Researcher: Which surface does this 83-residue minibinder cover on its target, a putative serine/threonine protein kinase from Medicago truncatula? These are the sequences.

Target: MFDSPTHDLRGTVSPNLGNLSFLVILDLKNNSFGGQLPTELCSLCRLKVLDFSYNEFVGGIPNALGDLSQLQYLYLGANNFSGFLPQSIGNLRRLKVLKIGNNKLSRLIPQTISNMSSLEYLGLPFNYFSGGK

Starting binder: DEIEELVKKYINEDDYENFEEYDDDYNIVIEFNNGGIIRLRVTSDGRLVVDVQLNNGSSILLVLDKPDQIIDVLHIIDLIISQ

Backbone model:
Amino acid sequence: MFDSPTHDLRGTVSPNLGNLSFLVILDLKNNSFGGQLPTELCSLCRLKVLDFSYNEFVGGIPNALGDLSQLQYLYLGANNFSGFLPQSIGNLRRLKVLKIGNNKLSRLIPQTISNMSSLEYLGLPFNYFSGGK
Amino acid sequence: DEIEELVKKYINEDDYENFEEYDDDYNIVIEFNNGGIIRLRVTSDGRLVVDVQLNNGSSILLVLDKPDQIIDVLHIIDLIISQ
């Protein structure tokens, strides 16, 4: 049943998105989605593009995100993500672009980023990261 | 047409205005009463592209390597837009 909503897309991202095992591109940018990233998304082993930028997501970036071995583009900017950028981010050996600016991420940037040999762009501004870059 | 039958299973006939089908590609357009659309397209290389464009400016794009999960996609879109 598809009734058009009268408001901006909002609410939480259903864990059932993890059932779309053939998913390659998931683009939800520029909506009003909130809540935490469901860890079920981290099972989408074919995913190449994940764009959740410009939403109202909260909570941490799940450690299991590093399981997305095919991921090439990760856009999580302009949300309310908090906690740490997990060390597992370095497992994303195919990642070309990581943009997570304008969030509430803290602590040190993981040293495992040096393992990301495909990385072409890293955008982290406007967070609460400590120490050196 | 198997894709058309799957779409009819999930939506009301009144919400359902147009189908377009091609020899190598399928295009299915579902228009809401207030002018928003869901476009489902199977490309020549077999991918499913699902583009949701609502009249309030909201949009979603999903691309899948295979079209086998059309029903699951439509169910999830319904969950998203029902919130």

Modeller: It covers the target's N-terminal loop, a leucine-rich patch, and the strand from Val24 to Asp27, which pairs with the binder's fourth strand. All structures and binding outcomes here come from computation, and none is measured.

Researcher: Does Leu79Ile make the binder stickier?

Modeller: Yes, it is predicted to be stickier, and becomes the incumbent, the best design so far. Either side chain, on the binder's third helix, only grazes the target's Ser14 and Asn16. Binder Ser58 loses a hydrogen bond to the backbone of target Leu9, so the contacts don't explain the gain.

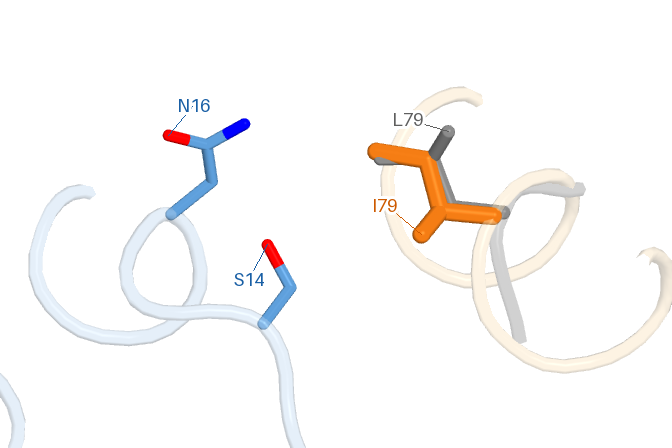
Leu79Ile beside target Ser14 and Asn16, with the old side chain gray, the new one orange and target residues blue. Each close-up shows one of several predicted models, with close polar atoms joined by dashes; only those that persist from model to model count as bonds in the text.

Researcher: What's the effect of Ile3Asp/Ile60Met/Ile79His?

Modeller: Positive, by prediction, and all three mutations join the incumbent. Position 3, in the first helix, has no lasting target contact either way, and His79 just brushes target Ser14. On the fourth strand, Met60 lies against target Leu9 and Leu28 as isoleucine did. Flexible methionine may fit those leucines better, but no single mutation can be credited.

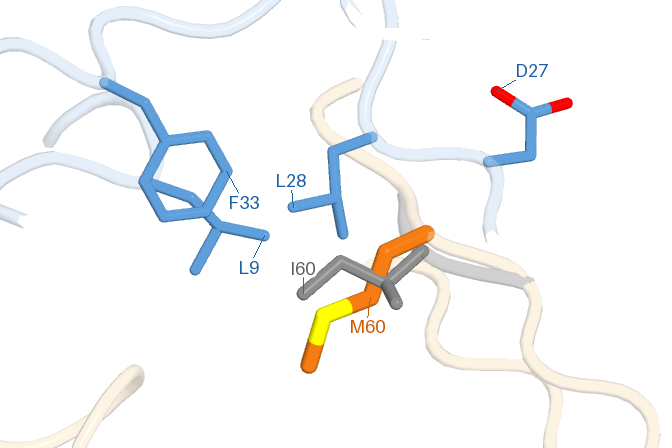
Ile60Met with target Leu9, Asp27, Leu28 and Phe33.

Researcher: Does Glu31Leu/Leu54Val/Val73Tyr weaken the interaction?

Modeller: Yes, the predicted interaction is far weaker, with no reliable placement of the binder. Glu31 hardly reached the target, but Leu54, on the third strand, rested on target Pro5 and Leu9, and Val73, on the third helix, met target Leu20. Valine may fall short at the first site, or tyrosine crowd the second.

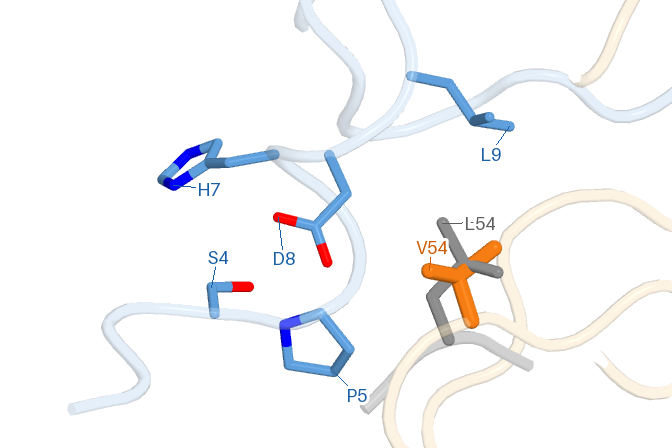
Leu54Val near target Pro5, His7 and Leu9.

Researcher: Is binding enhanced by Ser58Asn/Gln69Asp/Val73Thr?

Modeller: No, modelled binding is greatly diminished, and the binder shifts. Position 58 trades a hydrogen bond to target Asp8 for contacts with target Asn31, Ser32 and Phe33. Thr73 scarcely reaches target Leu20. In the binder's loop, Gln69 hydrogen-bonded to the target backbone at Asn19, Ser21 and Phe22, while Asp69 makes no stable contact.

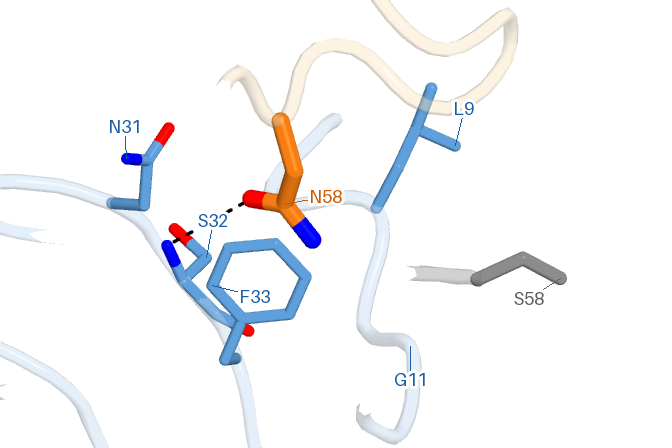
Ser58Asn near target Asn31, Ser32 and Phe33, with the old binder laid onto the new pose.

Researcher: Does Leu61Met/Leu62Met/Gln69Gly reduce the binder's hold?

Modeller: Yes, the expected hold is sharply reduced, and no convincing complex emerges. On the fourth strand, Leu61 paired with target Asp27 through its backbone, and Leu62 sat against target Leu23 and Leu26. Methionine could plausibly do both, whereas glycine has no side chain to replace Gln69's bonds, making it the likelier cause.

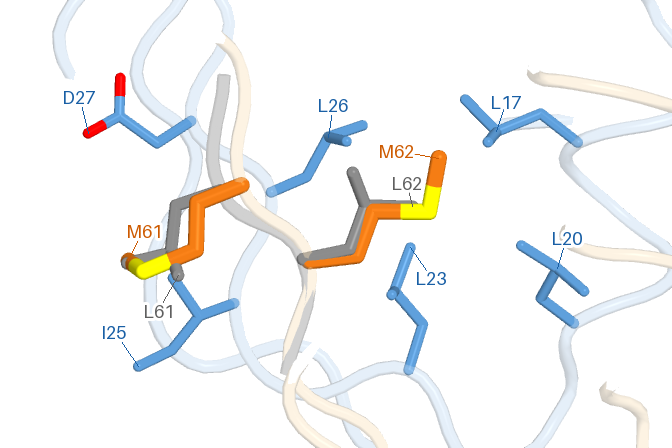
Leu61Met/Leu62Met with target Leu23, Ile25, Leu26 and Asp27.

Researcher: Does Gln69Asp alone make it stickier?

Modeller: No, it is predicted to be far less sticky, and its position on the target becomes uncertain. This isolates Gln69. Its amide can both donate and accept hydrogen bonds, and it also nestles against target Leu20 and Phe22. Aspartate is shorter and cannot donate to backbone carbonyls, so it probably fails on both reach and chemistry.

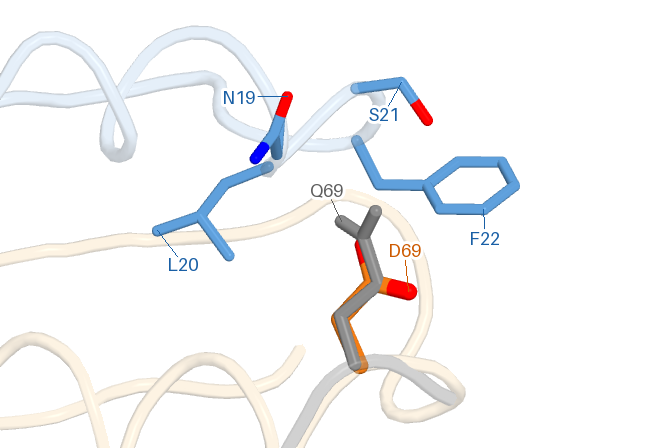
Gln69Asp beside target Asn19, Leu20, Ser21 and Phe22.

Researcher: What's the effect of Lys9Arg?

Modeller: Negative, in the model. Lys9, on the binder's first helix, leans on target Phe2. Arginine loses that contact, as does neighbouring Tyr10. The charge is unchanged, so the broader tip may be the difficulty.

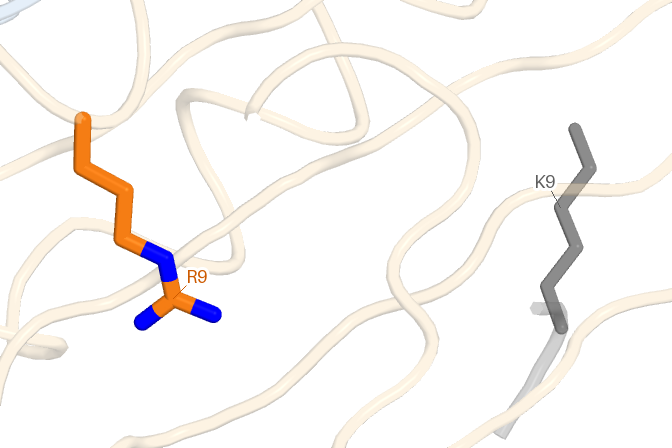
Lys9Arg, with the old binder laid onto the new pose and no target residue close enough to draw.

Researcher: Does Leu54Ile/Ser59Arg/Leu64Met weaken the interaction?

Modeller: Yes, the computed interaction weakens greatly, and the binder moves. On the fourth strand, Arg59 adds a salt bridge to target Asp8 and Met64 adds contact with target Leu20. But Ile54 loses target Pro5 and only skims Leu9, while binder Phe32 leaves target Phe2 and Asp3. The additions apparently cannot make up for the lost packing.

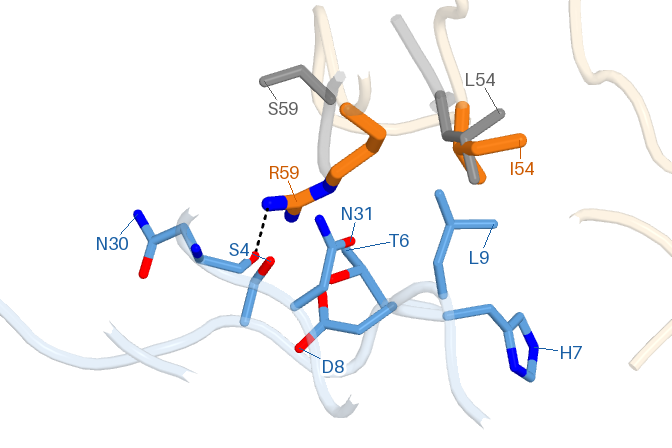
Leu54Ile/Ser59Arg with target His7, Asp8, Leu9 and Asn31.

Researcher: Is binding enhanced by Phe32Thr/Asn56Thr/Gln83Asn?

Modeller: No, predicted binding is much diminished, with a shifted pose. Phe32, on the first strand, covered target Phe2, Asp3 and Ser4, and little threonine loses all three. Loop residue 56 swaps a hydrogen bond to the backbone of target His7 for one to Asp8. The shorter Asn83 gives up the terminal glutamine's bonds to target Arg10 and Thr12.

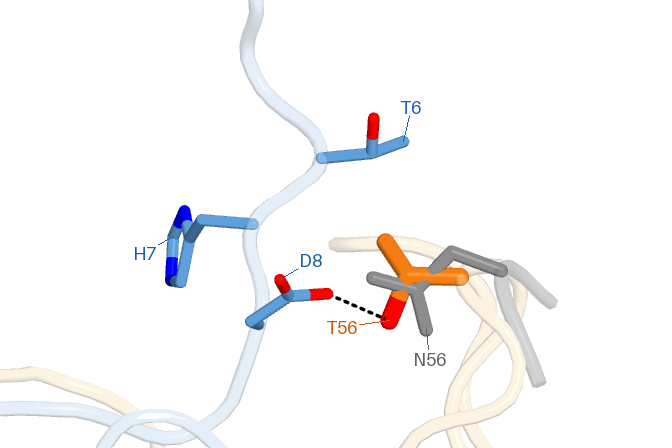
Asn56Thr beside target Thr6, His7 and Asp8.

Researcher: Does Phe32Leu/Asn34Leu/Leu61Arg reduce the hold?

Modeller: Yes, the modelled hold is reduced, and the binder is displaced. Leu32 loses the ring's contacts, suggesting that greasiness alone is insufficient. Leu34 cannot make asparagine's hydrogen bonds to target Ser4 and meets His7 instead. Arg61 keeps the backbone pairing with target Asp27.

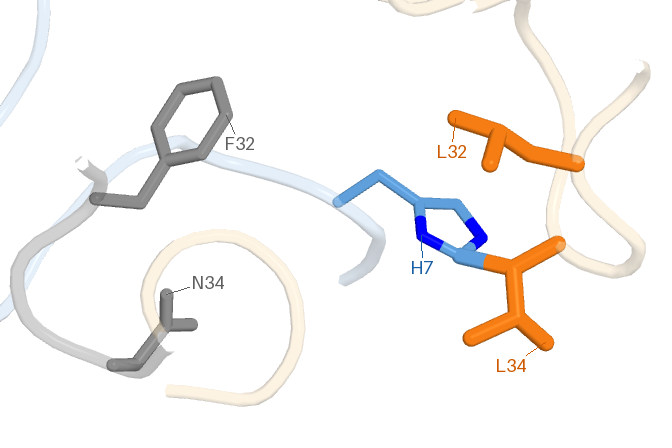
Phe32Leu/Asn34Leu near target His7, with the old binder laid onto the new pose.

Researcher: Does Asn33Lys/Asn34Asp/Leu61Lys make it stickier?

Modeller: No, it is predicted to be about equally sticky, so the incumbent stays. The binder's loop loses Asn33's backbone pairing with target Phe2 and Asn34's bonds to target Ser4, while Lys61 still pairs with target Asp27. In the shifted pose, binder Phe32 and Leu54 find target His7, and binder Ile38 finds target Phe2, which may compensate.

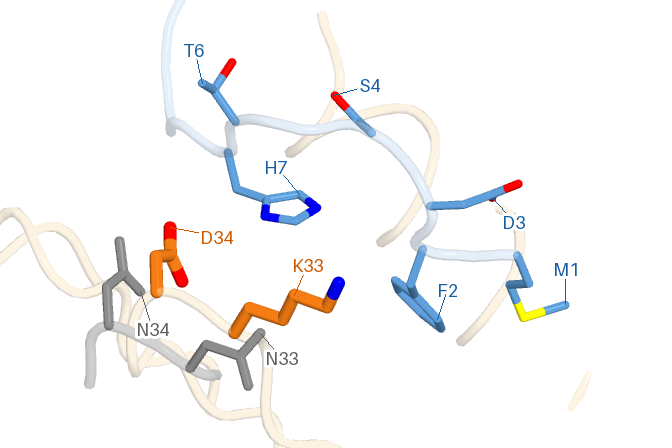
Asn33Lys/Asn34Asp with target Met1, Phe2, Ser4 and His7.

Researcher: What's the effect of Phe32His/Leu61Phe/Asp68Glu?

Modeller: Strongly negative, by prediction. Phe61 keeps its backbone pairing and adds packing against target Ile25 and Asp27, and loop residue 68 remains at the fringe of target Phe22. His32, smaller and more polar than phenylalanine, loses the target's N-terminal loop and is the likeliest cause.

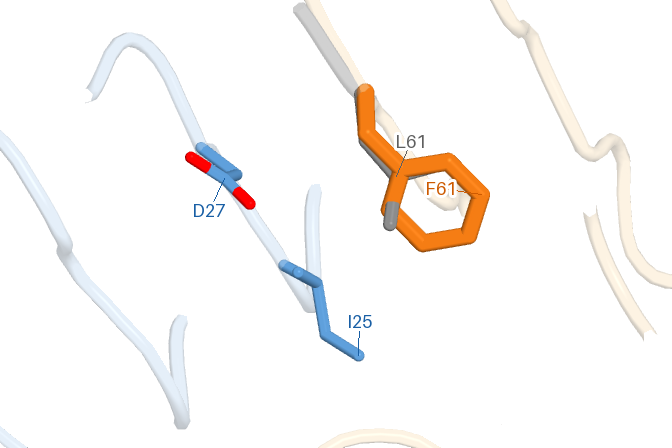
Leu61Phe against target Ile25 and Asp27.

Researcher: Does Asp65Glu weaken the interaction?

Modeller: Yes, the predicted interaction is far weaker. This loop residue keeps its salt bridge to target Arg46 and backbone bond to Phe22, but its packing moves from target Val24 to Phe22 and Arg46. Farther off, binder Phe32 loses target Asp3 and Ser4. The extra carbon may disturb how the binder sits, though the local contacts hardly explain so large a drop.

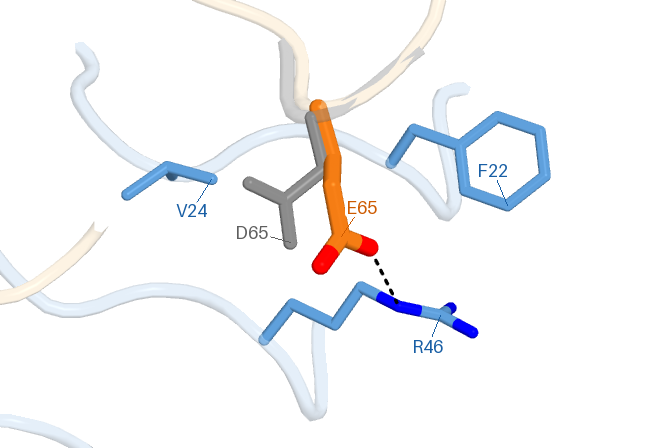
Asp65Glu with target Phe22, Val24 and Arg46.

Researcher: Is binding enhanced by Glu31Arg/Asn33Lys/Val63Ile?

Modeller: No, computed binding is diminished. On the fourth strand, Ile63 keeps valine's backbone bonds to target Val24 and Ile25. Arg31 and Lys33 make no lasting contact, and binder Phe32 slips off target Phe2 and Asp3. Lys33 also appeared in a neutral variant, so it cannot simply take the blame.

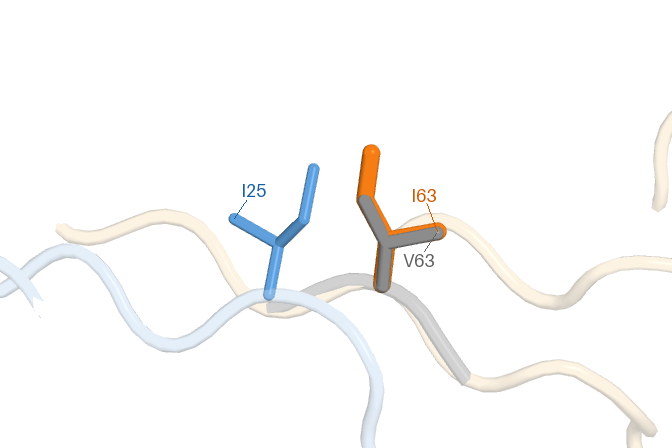
Val63Ile beside target Ile25.

Researcher: Does Phe32Leu/Leu54Ser/Ile80Val reduce the hold?

Modeller: Yes, the expected hold is heavily reduced. All three side chains shrink. Leu32 again loses the target, and Ser54 exchanges packing against target Pro5 and Leu9 for a hydrogen bond to the His7 backbone. Val80, on the third helix, keeps target Phe33 but loses Leu9, probably leaving that leucine poorly covered.

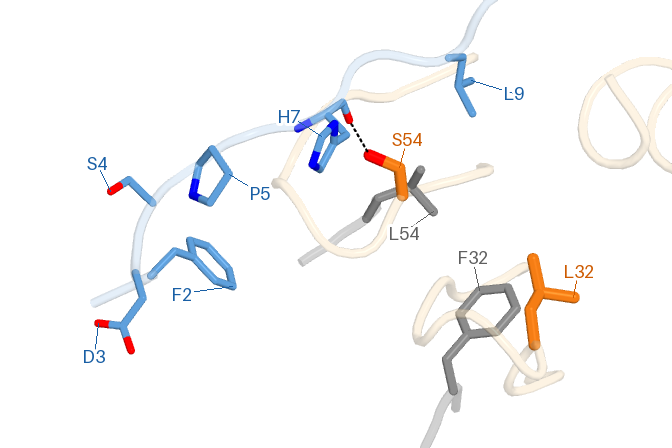
Phe32Leu/Leu54Ser with target Phe2, Pro5, His7 and Leu9.

Researcher: Does Leu61Ile/Val63Leu/Gln83His make it stickier?

Modeller: No, it is predicted to be far less sticky, with no trustworthy binding arrangement. Leu61 and Val63 paired with the target's strand, and Gln83 bonded to target Arg10 and Thr12. Leucine favors strands less than valine does and might loosen the pairing, but the three effects cannot be separated.

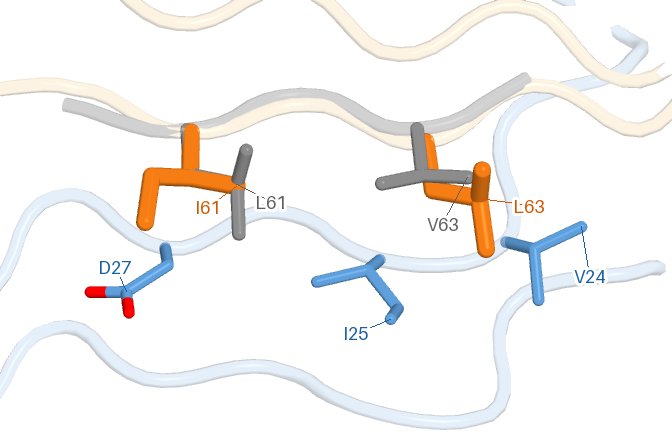
Leu61Ile/Val63Leu with target Val24, Ile25 and Asp27.

Researcher: Which design comes out best overall?

Modeller: The incumbent from round two, carrying Ile3Asp/Ile60Met/Leu79His. It is predicted to bind far better than the start, with a confidently modelled interface.

Final binder: DEDEELVKKYINEDDYENFEEYDDDYNIVIEFNNGGIIRLRVTSDGRLVVDVQLNNGSSMLLVLDKPDQIIDVLHIIDHIISQ

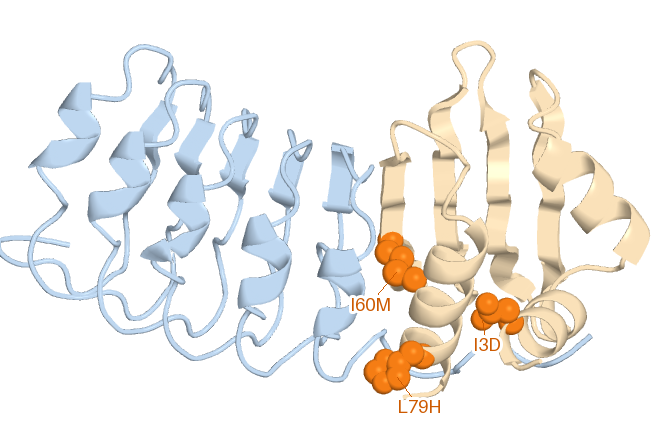
The whole final complex, with the target pale blue, the binder pale orange and side chains that differ from the start as orange spheres.

Researcher: What does this target want from a binder?

Modeller: The predictions favor a strand whose backbone pairs with target Val24, Ile25 and Asp27, flanked by hydrophobic side chains. Binder Leu54, Met60 and Ile80 surround target Leu9, while Leu62, Leu64, Val73 and Ile76 cover the patch around target Leu20 and Leu23.

Single mutations give the clearest preferences: glutamine at binder position 69 for the target's backbone, the shorter acid at 65 beside target Arg46, and lysine over arginine at 9 against target Phe2. Phenylalanine at 32 and leucine at 54 also look important, though they only changed alongside other residues. Positions 33, 34 and 61 seem more tolerant.

The predictions argue against shrinking the hydrophobic contacts, trading packing for an extra polar bond, or assuming that a chemically similar replacement is harmless.